User: A binder for the bacterial toxin HicA faces a surface where oily side chains lie among charged groups and loop backbone. How does a nanobody cover the oily parts without leaving polar groups stranded?

The target sequence is: MKEITEDIAMLQQRIASIKFNELVRICDRWFGNPRINGGSHRVYAMPWPGDPRVNIQQGRGNTAKAYQVKQVIDALSRLEGQHGSA

The starting nanobody is: QVQLVETGGGLVQAGGSLRLSCAASGSLSSIKWMGWFRQAPGKEREFVATIMLLIGSTYYADSVKGRFTISRDNGKNMVYLQMHSLKPEDTAIYYCAAADDAGVYKEDYVEYWGQGTQVTVSS

Reply: We can explore that by comparing each variant with the reference, the best design so far. Every structure and binding effect here is predicted by computation, and none is measured. Numbering runs sequentially along each chain, without an antibody scheme. The starting nanobody is the first reference, and its position on HicA is uncertain.

User: What happens on mutating the binder's Asp100 to His, in CDR3?

Reply: Predicted binding is weaker. A small acid becomes a larger, mostly neutral ring, but neither version settles reliably on the target, so no contact explains the loss.

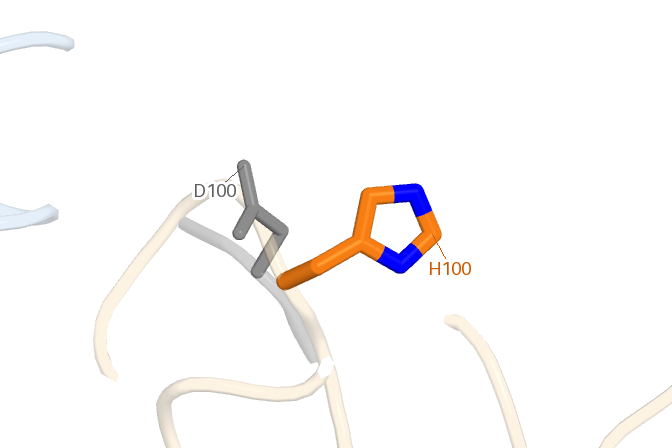
Asp100 to His, with the old side chain gray and the new one orange; target residues are blue in the close-ups, though none is near enough to appear here. These views use one predicted model apiece and draw its polar contacts as dashes; only those that persist from model to model count as bonds in the text.

User: And Ala102 to Lys, in the same loop?

Reply: That is predicted to be damaging. Lysine adds length and a positive charge where there was only a methyl group. With the binding mode still unresolved, either could be responsible.

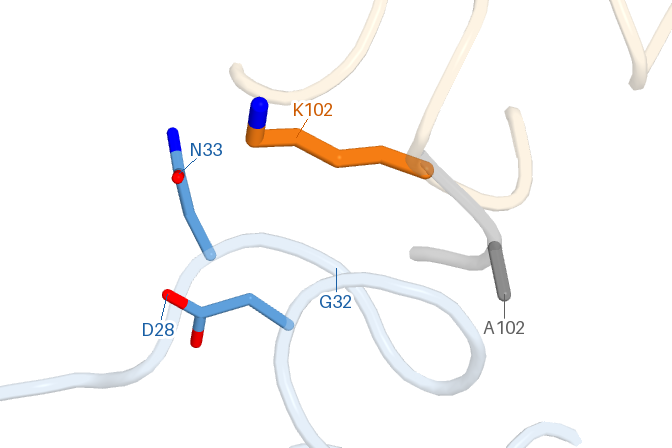
Ala102 to Lys, shown with the target's Asp28, Gly32 and Asn33.

User: What about Asp100 to Gly?

Reply: The variant is predicted to bind more weakly, and it has no dependable placement. Both histidine and glycine fall short of aspartate, which may mean the acid helps shape the loop.

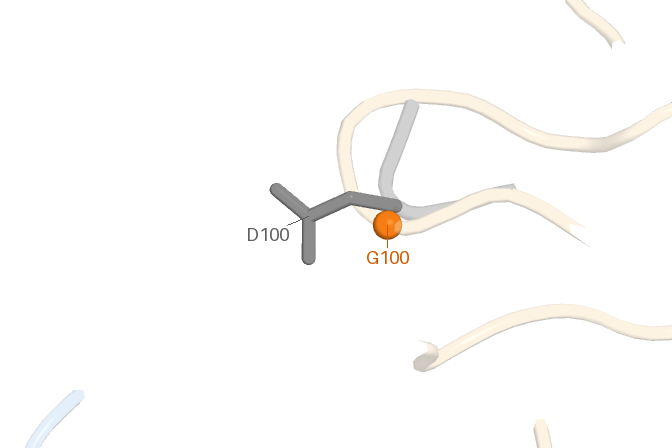
Asp100 to Gly, with no target residue close enough to draw.

User: In the binder's CDR2, how does Ser57 to Met fare?

Reply: It is predicted to be damaging. Methionine offers a flexible, oily chain in place of a small hydroxyl, but the nanobody finds no definite seat with either.

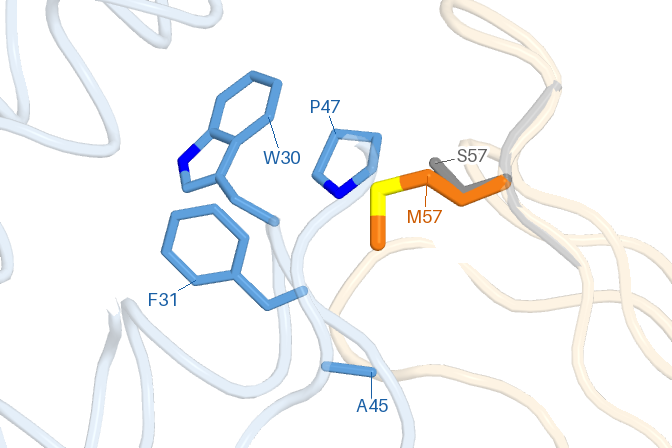
Ser57 to Met, shown with the target's Trp30, Phe31, Ala45 and Pro47.

User: What does the binder's Trp33 to Asp do in CDR1?

Reply: Modelled binding weakens. Trading a broad aromatic ring for a small charged group could remove useful nonpolar surface, though the structures are too uncertain to confirm that.

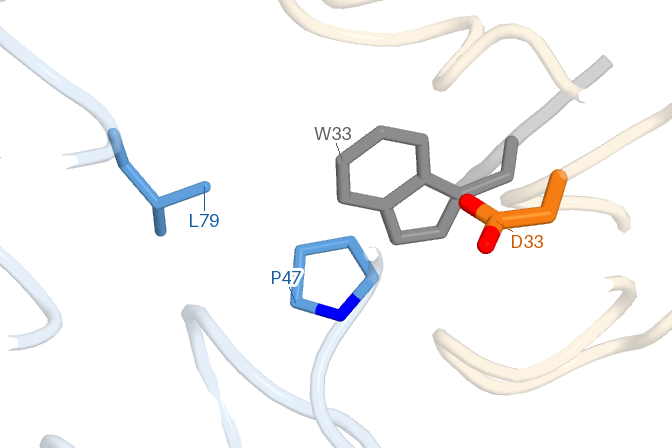
Trp33 to Asp, shown with the target's Pro47 and Leu79.

User: Suppose CDR3 loses a ring, with Tyr105 to Gly?

Reply: The mutation is predicted to be tolerated, with little change either way. Gly105 makes no lasting contact with the target, and the tyrosine had no reliable placement to compare it with. The reference stays as it is.

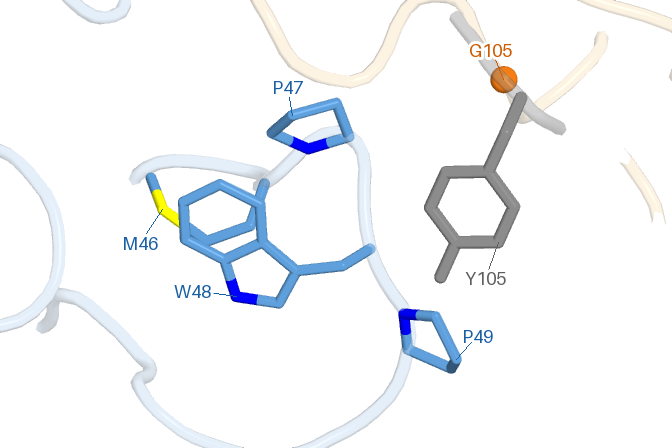
Tyr105 to Gly, shown with the target's Met46, Pro47, Trp48 and Pro49.

User: And the binder's Gly56 to Val?

Reply: Weaker binding is predicted. Glycine permits backbone angles that branched valine resists, so CDR2 may be strained. There is no trustworthy interface on which to check that idea.

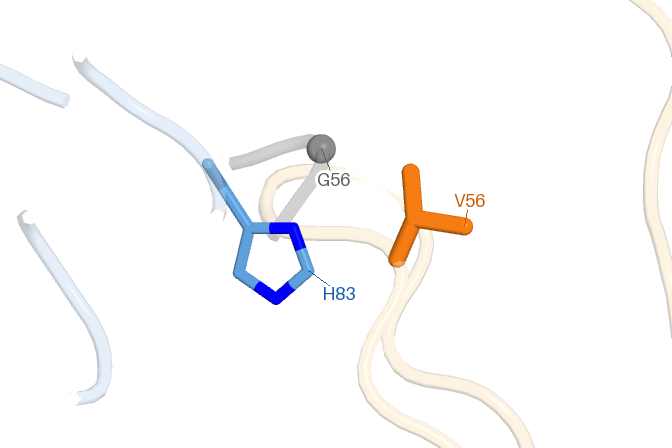
Gly56 to Val, shown with the target's His83.

User: How does Tyr105 to Met compare with the reference?

Reply: Predicted binding is about the same. Met105 rests against the target's Pro47 and Trp48, sensible partners for a nonpolar chain, but these contacts bring no clear advantage and the mutation is not kept.

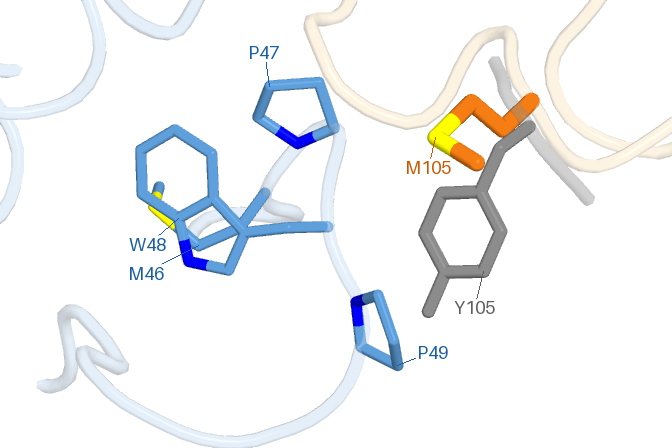
Tyr105 to Met, shown with the target's Met46, Pro47, Trp48 and Pro49.

User: What about Ile55 to Ala in CDR2?

Reply: This one is predicted to be damaging. Most of a hydrophobic side chain disappears, perhaps leaving less to bury, although neither design docks convincingly.

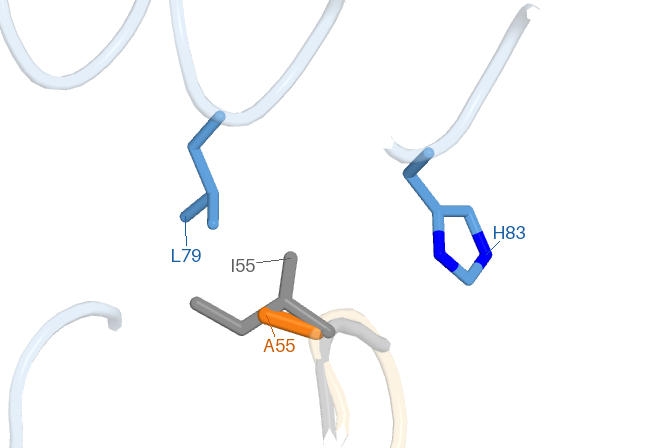
Ile55 to Ala, shown with the target's Leu79 and His83.

User: What is the effect of the binder's Ala102 to Tyr?

Reply: Computed binding is weaker, and the arrangement remains unclear. Tyrosine and lysine differ in chemistry but are both much larger than alanine, which suggests that size matters here.

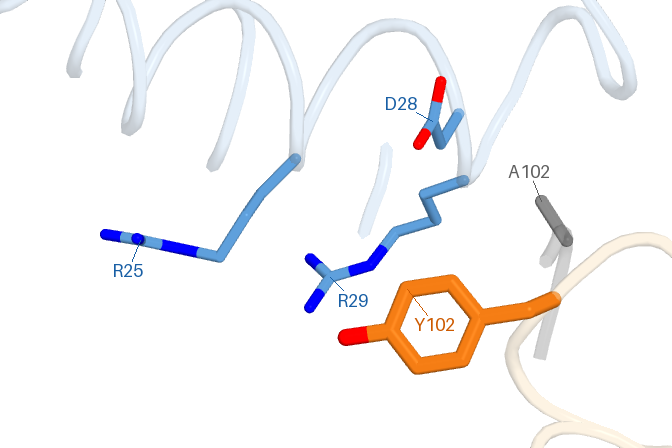
Ala102 to Tyr, shown with the target's Arg25, Asp28 and Arg29.

User: And Tyr105 to Phe, removing only the hydroxyl?

Reply: It is predicted to be tolerated, with essentially no gain, so tyrosine stays. The complex is still poorly defined. On this background, glycine, methionine and phenylalanine all do about as well as the original residue.

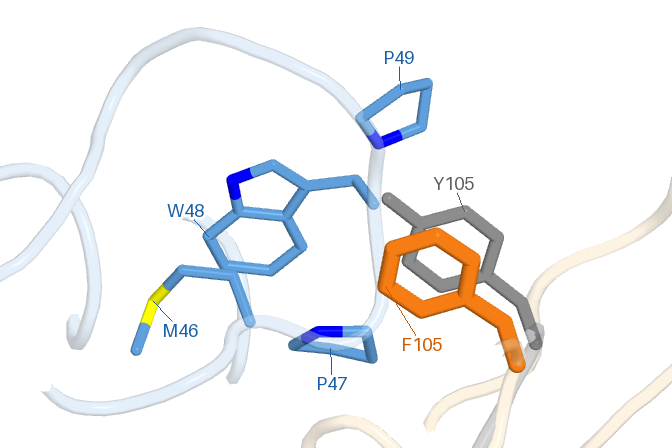
Tyr105 to Phe, shown with the target's Met46, Pro47, Trp48 and Pro49.

User: How does Ser57 to Val turn out?

Reply: Predicted binding drops, and no clear binding mode emerges. As with methionine, simply making this binder position more hydrophobic does not help.

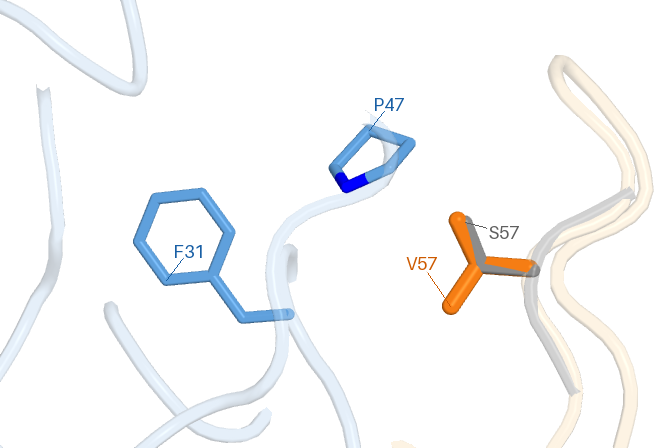
Ser57 to Val, shown with the target's Phe31 and Pro47.

User: What about Ser57 to Tyr?

Reply: The mutation is predicted to be advantageous, and this variant becomes the reference. Where the serine design had no settled position, Tyr57 lies against the target's Pro47, Trp48, Arg78, Leu79 and Gln82, and forms a hydrogen bond to Arg78.

Tyrosine appears suited to this junction between a loop and a helix. Its flat ring can cover proline, tryptophan and leucine, while its hydroxyl is compatible with polar neighbours. Methionine and valine lack that combination, which may explain the difference.

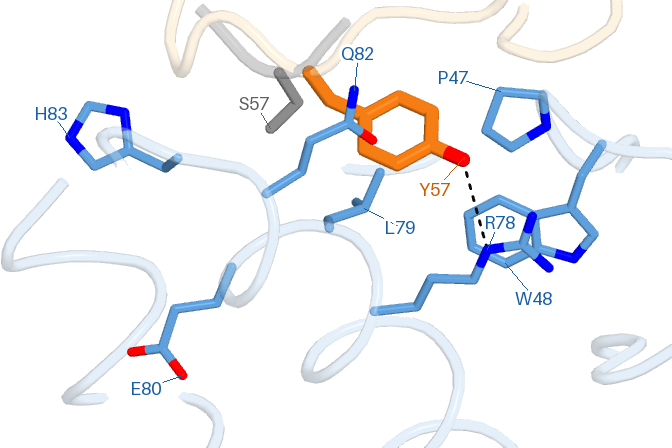
Ser57 to Tyr, shown with target residues including Pro47, Trp48, Arg78, Leu79 and Gln82.

User: With Tyr57 in place, what does Ala102 to Leu do?

Reply: Predicted binding is far weaker. In the reference, the binder's Ala102 makes a backbone-to-backbone hydrogen bond with the target's Phe31 and nestles against Phe31, Met46 and Pro47. With leucine, the nanobody no longer has a well-defined position.

A hydrogen bond between backbones requires the chains to approach closely. A larger side chain probably prevents that, which would also fit the lysine and tyrosine results.

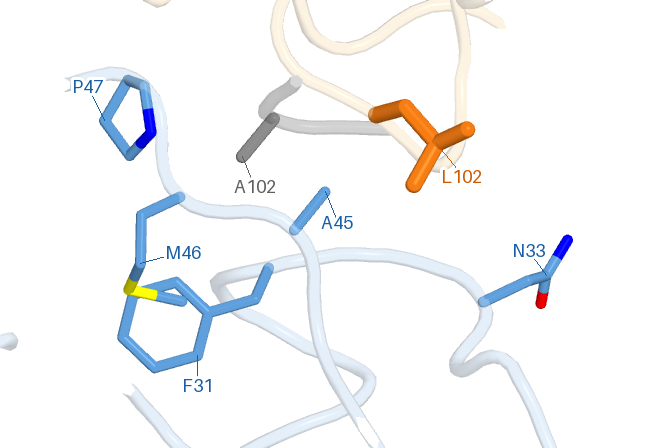
Ala102 to Leu, shown with the target's Phe31, Asn33, Ala45, Met46 and Pro47.

User: And Val104 to Gly, also in CDR3?

Reply: Stronger binding is predicted, so the reference now carries Gly104 along with Tyr57. Neither valine nor glycine touches the target consistently, and the changes appear elsewhere. The binder's Lys32 gains contact with the target's Phe31 and Gly32. The binder's Met52 now meets the target's Pro47, while its Trp33 and Ala102 lose touch with that proline.

The effect seems indirect. Glycine may let CDR3 bend in a way that seats the neighbouring loops better.

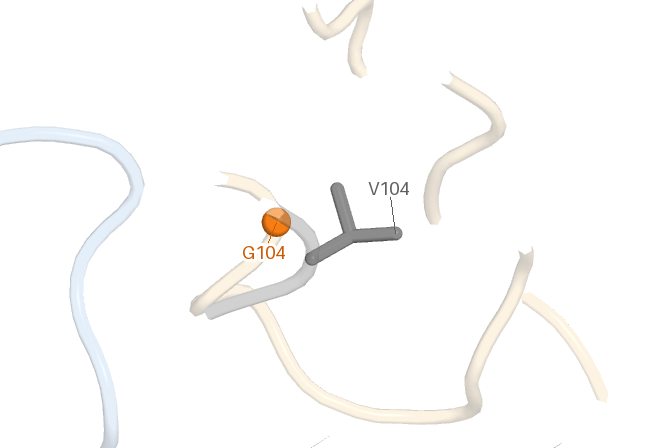
Val104 to Gly, with no target residue close enough to draw.

User: What does Ala102 to Leu do on this background?

Reply: It is predicted to be damaging, though less severely than before. Leu102 keeps alanine's contacts with the target's Phe31 and Met46 and also reaches Pro47, but the backbone hydrogen bond to Phe31 is gone. So is the one between the binder's Asp100 and the target's Asn33. The binder's Lys32 also leaves Phe31, and its Tyr105 leaves Met46.

Leucine seems to fit only by pushing the loop away, gaining some oily contact at the cost of the backbone pairing. Alanine stays.

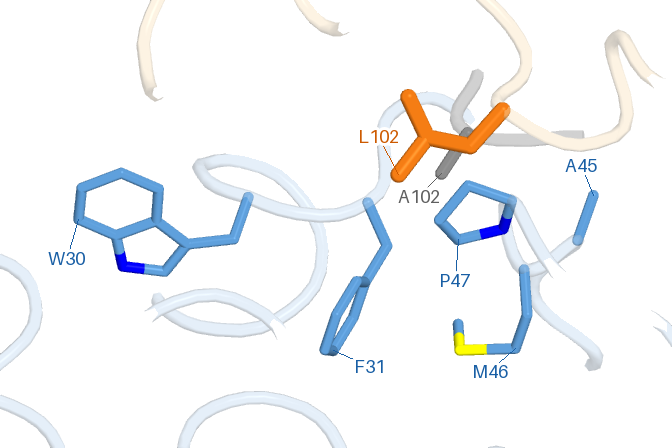
Ala102 to Leu, shown with the target's Trp30, Phe31, Ala45, Met46 and Pro47.

User: What happens with the binder's Asp101 to Asn?

Reply: Predicted binding is much stronger, and Asn101 joins Tyr57 and Gly104 in the reference. Aspartate only grazes the target's Phe31, Gly32, Asn33 and Ala45, and asparagine brushes the same stretch apart from Ala45. Meanwhile, the binder's Lys32 gives up its contact with Phe31 and forms a hydrogen bond to the backbone of the target's Arg29.

Such light contacts do not explain so large a gain. One possibility is that a neutral amide is easier than a charged carboxylate to shield from water beside these uncharged residues. Removing the charge might also free Lys32 to reach its new partner.

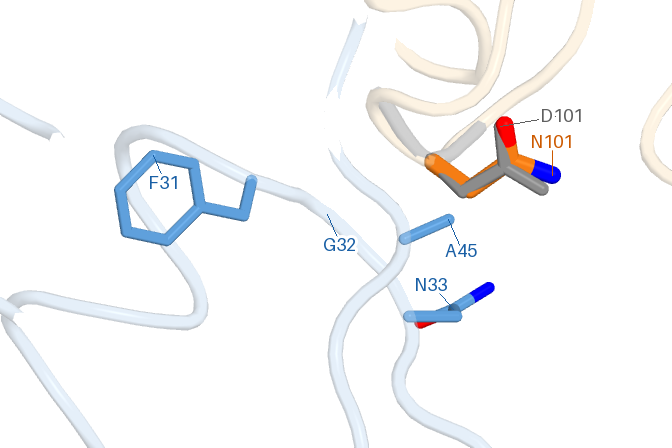
Asp101 to Asn, shown with the target's Phe31, Gly32, Asn33 and Ala45.

User: How does Ile55 to Phe fare?

Reply: It is predicted to be severely damaging, so isoleucine stays. The binder's Ile55 sits against the target's Met1, Ile4 and Leu79. Phenylalanine retains those partners and adds Trp30, and the binder's Asp100 gains a hydrogen bond to the target's Asn33.

The contacts alone do not account for the loss. The rigid ring may fit awkwardly in a space that suits a branched aliphatic chain. Since alanine was also predicted to weaken binding, albeit in the uncertain starting design, this position seems to prefer an intermediate size.

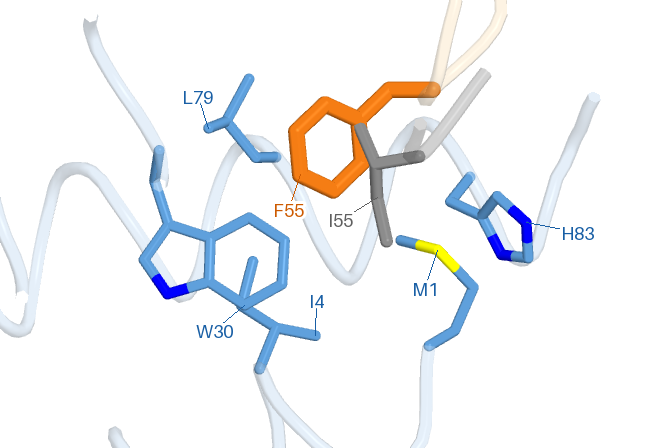
Ile55 to Phe, shown with the target's Met1, Ile4, Trp30, Leu79 and His83.

User: Which design comes out best overall?

Reply: The one combining Ser57 to Tyr, Val104 to Gly and Asp101 to Asn. It is predicted to bind far more strongly than the starting nanobody, and its modelled interface is well defined.

Its sequence is: QVQLVETGGGLVQAGGSLRLSCAASGSLSSIKWMGWFRQAPGKEREFVATIMLLIGYTYYADSVKGRFTISRDNGKNMVYLQMHSLKPEDTAIYYCAAADNAGGYKEDYVEYWGQGTQVTVSS

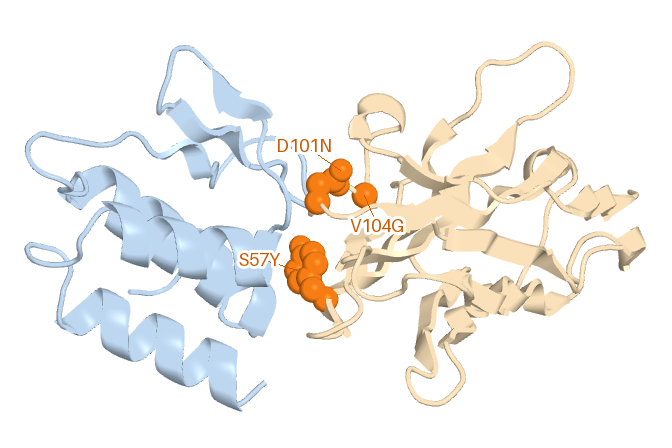
The final complex, with the target pale blue, the binder pale orange and the side chains that differ from the start as orange spheres.

User: So what does this target want from a binder?

Reply: The predictions favor nonpolar cover from CDR2, anchored by an aromatic residue that can also hydrogen bond. The binder's Tyr57 spans the target's Pro47, Trp48, Arg78 and Leu79 and bonds to Arg78. Beside it, the binder's Ile55 meets the target's Met1, Ile4 and Leu79, its Leu54 meets Trp30, and its Met52 meets Pro47 and Leu79.

They also favor a close backbone approach by CDR3, with the binder's Ala102 bonded to the target's Phe31 and its Asp100 to Asn33. That loop does best with a small residue at 102, a neutral amide at 101 and glycine at 104. From CDR1, Lys32 reaches the backbone of the target's Arg29.

Further tyrosines complete the modelled interface. The binder's Tyr59 covers the target's Trp48 and Pro49, its Tyr105 lies along Met46 to Pro49, and its Tyr109 rests on Arg35 and Ala45. Of these, only Tyr105 was varied, and its replacements were predicted to be tolerated in the starting design.

On the binder, the predictions argue against bulk at 102, a negative charge at 101, alanine or phenylalanine at 55, and methionine or valine at 57. With less structural support, they also favor keeping Trp33, Gly56 and Asp100. Above all, they favor side chains that fit while preserving the backbone hydrogen bonds, since extra contacts alone can come with weaker predicted binding.